Designing a minibinder for fungal H/ACA ribonucleoprotein complex subunit 2

How does a small helical protein cover greasy side chains when charged ones sit right beside them? That is the problem posed by this site on fungal H/ACA ribonucleoprotein complex subunit 2. Its helices and loops mix valine, leucine, isoleucine and proline with acidic and basic groups, which need either water or a polar partner.

Target sequence: MGKEESKEYDKETLSMLSPISSPLAPPKLKKKLLKLIKKAAKEKMIRRGVKEVVKAIRKEQKGVVVIGGDISPLDVIAHLPVLCEDANIPYVYVPSRVELGEAALSKRPTSVILVVEKKGSEYSESLEECSGLMKKL

Starting binder, 64 residues: GKTLKDLSADEIIRRFQELLRERGFGAKYEEIEREASGNRDMVRRYMEEIRSLWRDFKEEVARQ

Structure prediction before any mutation:
Amino acid sequence: MGKEESKEYDKETLSMLSPISSPLAPPKLKKKLLKLIKKAAKEKMIRRGVKEVVKAIRKEQKGVVVIGGDISPLDVIAHLPVLCEDANIPYVYVPSRVELGEAALSKRPTSVILVVEKKGSEYSESLEECSGLMKKL
Amino acid sequence: GKTLKDLSADEIIRRFQELLRERGFGAKYEEIEREASGNRDMVRRYMEEIRSLWRDFKEEVARQ
């Protein structure tokens, strides 16, 4: 048996996605990203929500951006992919805002999270690994 | 000229969302949703149009 690169999401999960939620993190990468988010949240190094993420990017904070793929309406978040591309910040979608919120230690679903880069943090190796995998998508 | 760094986050979000609405991107998105998931050509063209609009927005800011 060869190594399995990723498991696929089920049809119900895929049906809830915005058609523009690309690139979508494969399940294995999603798992890594959720762990990364939780670690960074414990060190208070995440930004959550559209306004905070845009503000952080304007201030040239670096890291990775993770967007909920079940977001509607589109016009609320359509600027995030182009802003990230313009700023050379890796970004990716995951299927569920609920999972993002839980990873961020939040009581509410969360539409977008920036994990801010911090040298010497407990999550710095995980951030580098996730960033590399995101760039390959 | 000005850059996006001279605008607040709220102003960037508001102005670009207004441009998207004015250019009918909400209606275009609804069409994509109706056509079925997986129509990659429609999604690709839609995102290319958004990227083009973003460039126009940046140029407009630079001319202010």

All structures and outcomes here come from computational prediction, and none has been checked by experiment.

At the start, the binder's opening loop and helix 1 lie against target residues including K51, V54, R58 and H79. Helix 2 meets the target loop at P19 and I20, and helix 3 runs from there to target V82, L83 and D86. Each candidate is made from, and compared with, the best design so far, called the parent. Residues belong to the binder unless labelled as the target's.

1. Problem: What does A9->V do in helix 1? Solution: It leaves predicted affinity about the same, so the parent stays. Valine rests on target V54 and K55 just as alanine does, and its extra carbons find no new partner. Elsewhere, R21 gains a salt bridge to target D75 while K5 loses one to target E60.

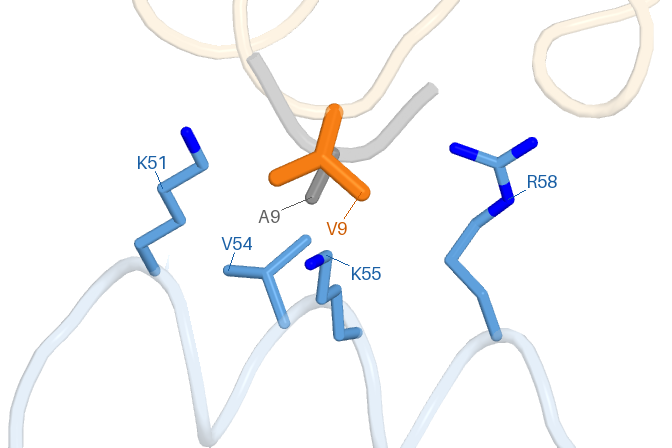
A9->V beside target K51, V54, K55 and R58, with the old side chain gray, the new one orange and target residues blue, as in all close-ups. Here and below, any dashes link polar atoms that lie close in one sampled model; the discussion ignores those that don't recur across predictions.

2. Problem: How does L7->Q/W54->I fare, in the opening loop and helix 3? Solution: It is a far poorer predicted binder and is dropped. In the parent, the L7 backbone hydrogen bonds to target R58, and W54 covers target V82 and L83. The candidate cannot be placed reliably on the target. Losing the broad tryptophan ring is a plausible cause, though the substitutions are not tested separately.

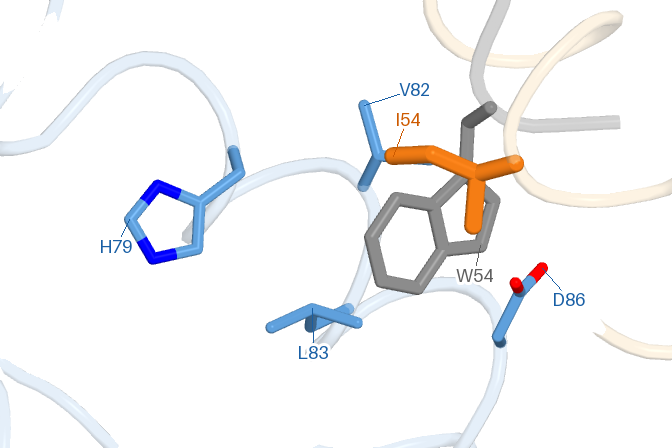
W54->I near target H79, V82, L83 and D86.

3. Problem: What about L4->T/K58->L, in the same two segments? Solution: The pair is expected to reduce affinity sharply, and the parent stands. L4 only grazes target R58, whereas K58 forms a salt bridge with target D86 that leucine cannot make. That loss may matter, but the candidate's binding geometry is too uncertain to tell.

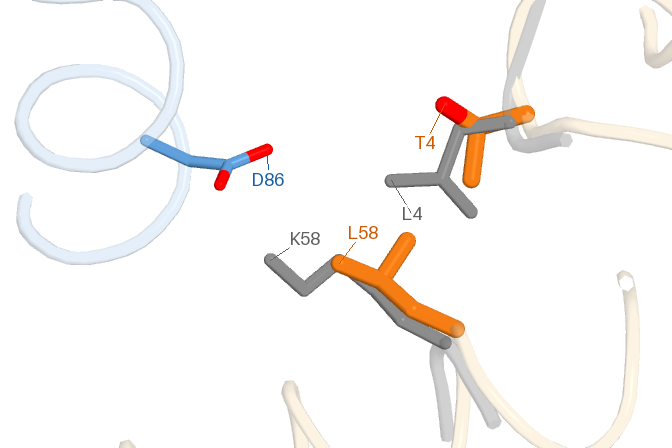
L4->T/K58->L, with target D86 drawn.

4. Problem: How does A9->M/Y29->L, in helices 1 and 2, compare? Solution: It is predicted to be very harmful and is set aside. The parent's A9 sits against target V54 and K55, while Y29 hydrogen bonds to target S18 and lies on target P19, I20 and L74. No dependable complex emerges. Methionine may crowd the first site, or leucine may be a poor stand-in for tyrosine at the second.

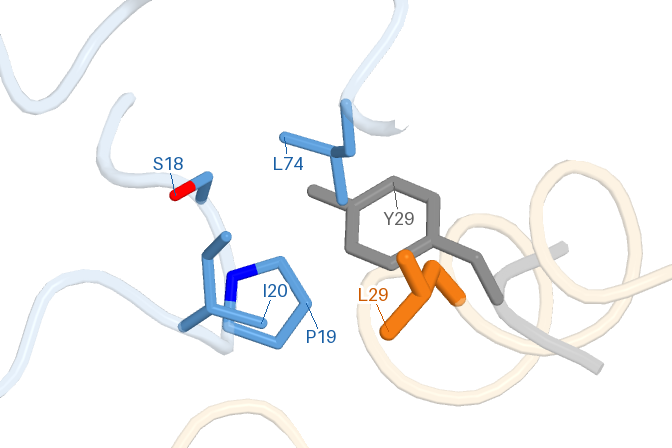
Y29->L among target S18, P19, I20 and L74.

5. Problem: Does F25->M in helix 2 make a difference? Solution: It is expected to enhance affinity, and this candidate becomes the parent. Neither residue keeps a consistent contact with the target, so contacts do not explain the gain. Flexible methionine might let the binder's own helices settle differently.

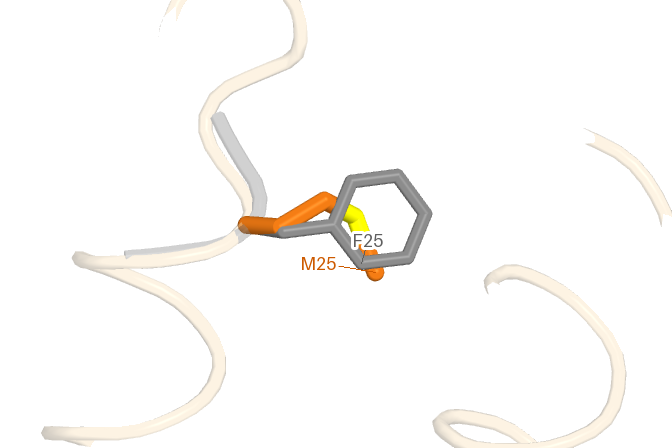
F25->M, with no target residue near enough to draw.

6. Problem: What follows from L7->Q/Y46->W/I50->F, in the loop and helix 3? Solution: Predicted binding falls steeply, and the parent is kept. Before the change, the L7 backbone bonds to target R58, Y46 leans on target I20, and I50 brushes target A78 and V82. Afterward, the binder has no trustworthy placement. Two enlarged side chains could overfill this face, but L7->Q, shared with candidate 2, is also suspect.

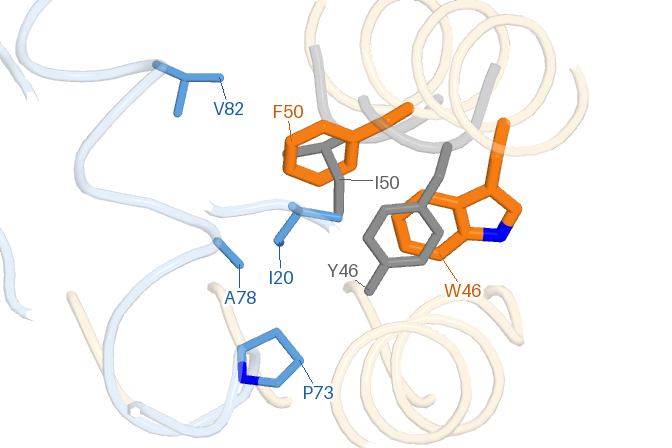
Y46->W/I50->F laid onto the parent's pose, near target I20, P73, A78 and V82.

7. Problem: What does the charge reversal E33->R do in helix 2? Solution: It is predicted to be harmless but no real help, and is not adopted. Both side chains touch target P19, which has no charge to favor either one. M47 loses its contact with target P81.

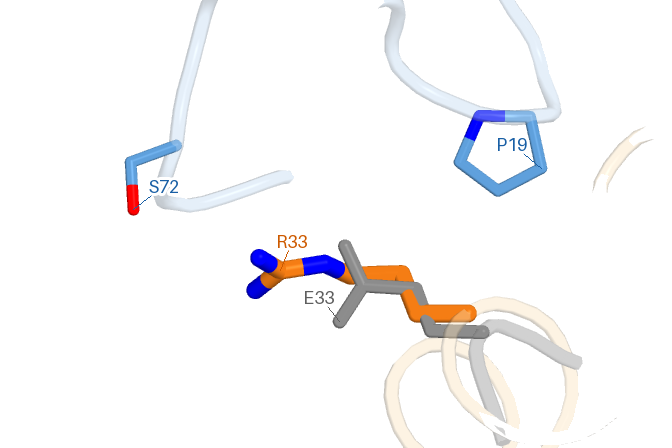
E33->R beside target P19 and S72.

8. Problem: And the opposite reversal, R45->E, in helix 3? Solution: Modelled affinity hardly moves, leaving the parent in place. Neither residue steadily engages the target, which probably explains the indifference to charge. M47 again slips off target P81.

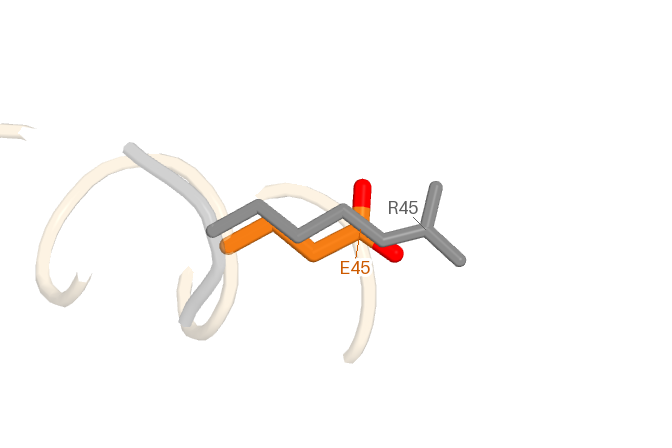
R45->E, with no target residue within drawing range.

9. Problem: How does R21->E/G26->A/W54->V, one substitution per helix, turn out? Solution: It is a much poorer predicted binder and goes no further. Position 21 loses a faint touch on target D75, and position 26 stays disengaged. W54 spans target V82 and L83 and hydrogen bonds to target D86, but valine reaches only V82. I13 also loses target H79. Together with candidate 2, this suggests that the tryptophan matters, although neither isolates it.

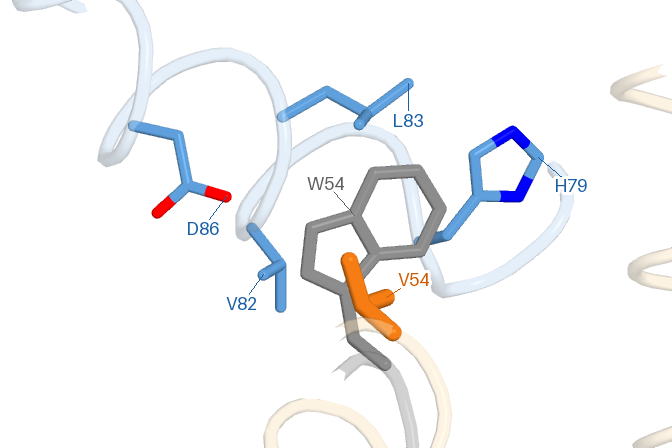
W54->V near target H79, V82, L83 and D86.

10. Problem: What happens with V43->A in helix 3? Solution: The substitution is predicted to be neutral, and the parent keeps valine. Alanine still reaches target I20, so the two extra methyl groups of valine appear dispensable.

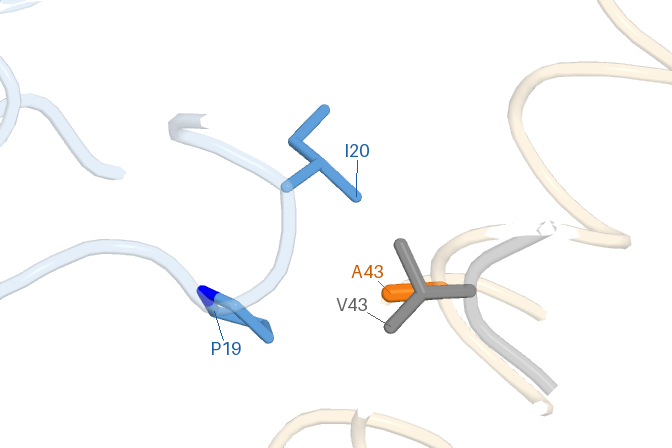
V43->A beside target P19 and I20.

11. Problem: Does S52->Q in helix 3 change anything? Solution: Expected affinity is essentially level, so serine stays. Glutamine is longer, but neither polar side chain finds a lasting partner on the target. The contact between M47 and target P81 disappears once more without evident cost.

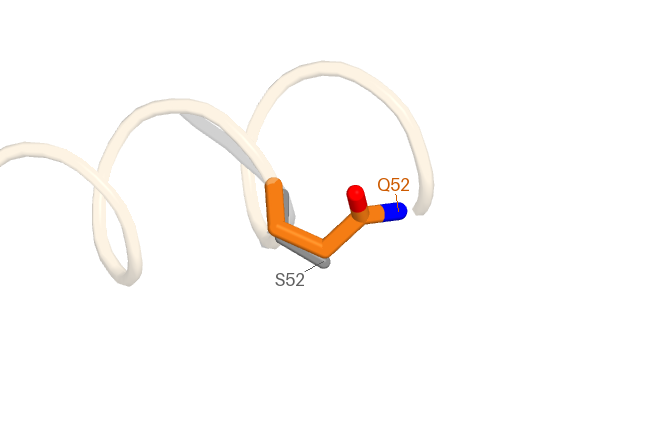
S52->Q, with no target residue close enough to show.

12. Problem: What comes of G26->H/I32->L/E33->R, all in helix 2? Solution: This is a better predicted binder, and all three substitutions carry forward. Where glycine offers no side chain, H26 lies against target L74 and D75 and hydrogen bonds to the aspartate. Positions 32 and 33 stay on target P19, while Y29 moves its hydrogen bond from target S18 to the backbone of target S72. Histidine is the likeliest contributor, since its polar ring suits a leucine beside an acid and E33->R alone changes little.

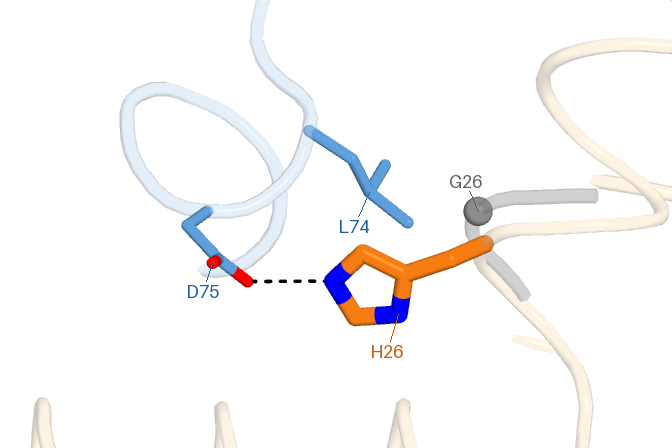
G26->H beside target L74 and D75.

13. Problem: How does Y46->F/I50->L play out in helix 3? Solution: The pair is predicted to be helpful and gives the new parent. F46 keeps the ring contacts with target I20 and L74 without a hydroxyl. L50 settles onto target A78 and V82, which isoleucine only skims, perhaps because leucine branches farther from the backbone. In helix 1, I12 gains target V54, and I13 adds a backbone hydrogen bond to target H79. Either substitution, or both, could be responsible.

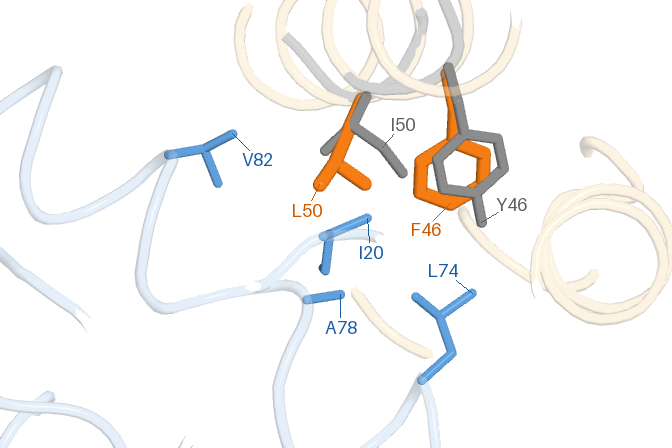
Y46->F/I50->L with target I20, L74, A78 and V82.

14. Problem: What is the effect of S8->T/L32->I, in the loop and helix 2? Solution: Computed affinity is about unchanged, and the parent remains. Serine and threonine both just graze target R58, and either isomer at position 32 rests on target P19. Restoring isoleucine at no apparent cost further points to histidine in candidate 12.

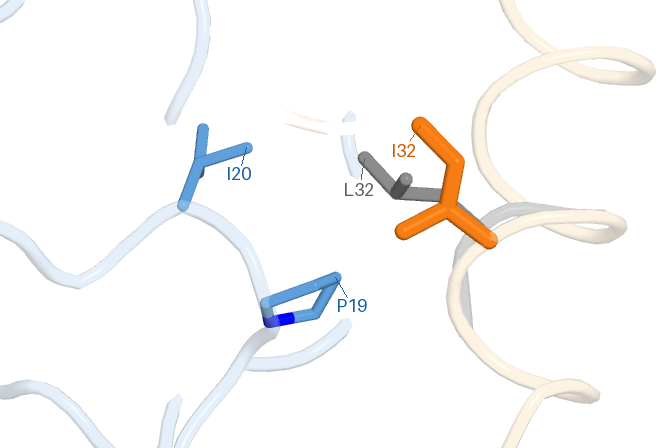
L32->I near target P19 and I20.

15. Problem: Where does K5->Y/I12->W/Q17->K, in the loop and helix 1, lead? Solution: It is expected to reduce affinity greatly and is discarded. Y5 keeps the backbone bond to target R58 but gives up the salt bridge to target E60. W12 leaves target R58 and reaches target H79 and L83. K17 still touches target D75 but loses glutamine's hydrogen bond to that residue's backbone and its contact with target H79. Neighboring I13 loses target K51 and V54, hinting that the bulky tryptophan displaces the helix.

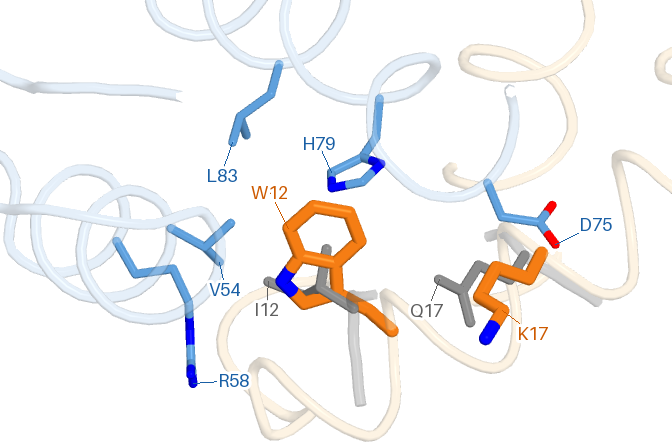
I12->W/Q17->K among target V54, R58, D75, H79 and L83.

16. Problem: How does L4->Y/L50->F, in the loop and helix 3, compare? Solution: It is a poorer predicted binder, so both leucines stay. Y4 improves on leucine's glancing contacts, meeting target L83 and hydrogen bonding to target D86, and F50 remains on target A78 and V82. However, K5, I12 and L20 lose their packing against target E60, V54 and L74, respectively. The larger rings may gain local contact at the expense of the overall fit.

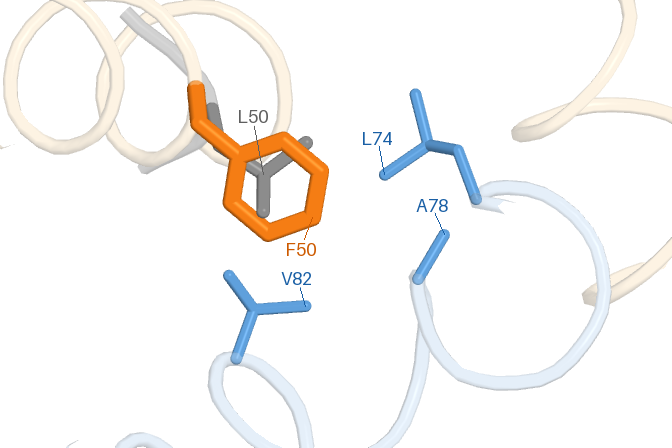
L50->F beside target L74, A78 and V82.

17. Problem: What does I12->Y/Y29->I/L32->Y do across helices 1 and 2? Solution: The combination is predicted to be strongly harmful and is not kept. Y12 adds target H79, and Y32 stays on target P19. I29 retains only target L74, giving up target P19, I20 and S72, including the backbone hydrogen bond. This echoes candidate 4 in removing Y29 and candidate 15 in enlarging I12, so either could contribute.

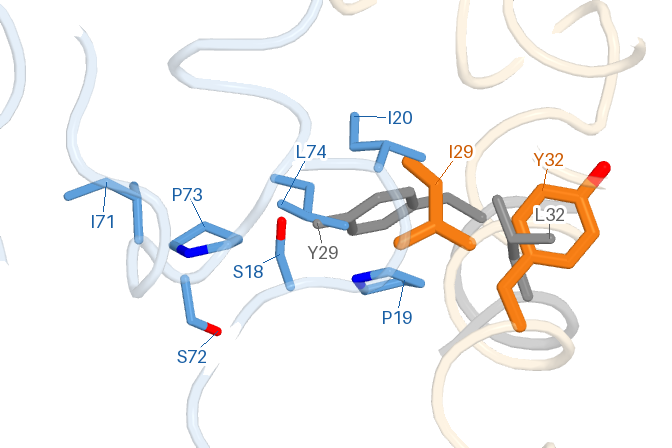
Y29->I/L32->Y with target S18, P19, I20, I71, S72, P73 and L74.

18. Problem: What does D10->V mean for helix 1? Solution: Predicted affinity stays about level, and aspartate is retained. Valine still lies against target K51 but cannot form the salt bridge, and Y29 loses its packing on target S72. The ion pair may be worth little because water competes for both charges.

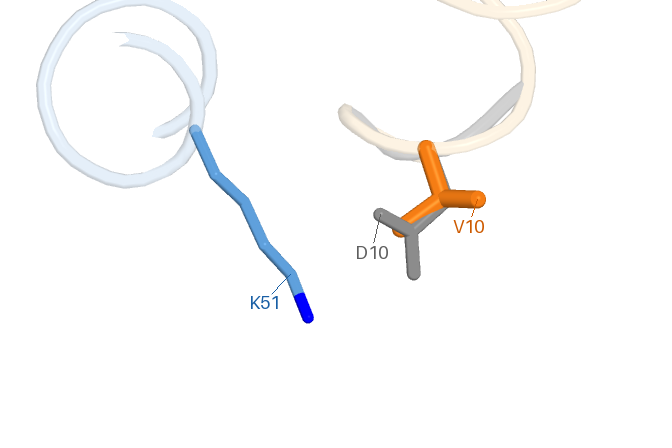
D10->V beside target K51.

The best design overall is candidate 13, carrying F25->M/G26->H/I32->L/E33->R/Y46->F/I50->L. It is a far better predicted binder than the start, with a confidently modelled interface.

Final sequence: GKTLKDLSADEIIRRFQELLRERGMHAKYEELRREASGNRDMVRRFMEELRSLWRDFKEEVARQ

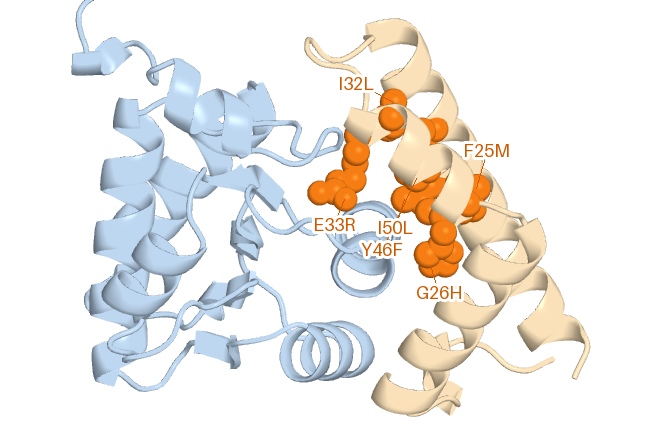
The whole final complex, with the target pale blue, the binder pale orange and side chains that differ from the start as orange spheres.

So what does this target want? The predictions favor a closely fitted nonpolar center: I12 and I13 on target V54, F16 and L50 on target A78 and V82, and F46 on target I20 and L74. Around it, they favor rings that both pack and hydrogen bond: H26 at target L74 and D75, Y29 between target P19 and S72, and W54 across target V82, L83 and D86. Methionine is preferred to phenylalanine at position 25, for reasons the contacts leave open.

The favored design also keeps polar partners, with Q17 at the backbone of target D75, K5 at target E60 and K58 at target D86. Charge appears to matter little at binder positions 10, 33 and 45.

The predictions argue against replacing Y29 or W54 with smaller aliphatic residues, putting aromatic bulk at binder positions 12 or 50, and making combinations that remove L7 or K58. Those warnings all come from grouped substitutions, so the share belonging to each position remains an inference.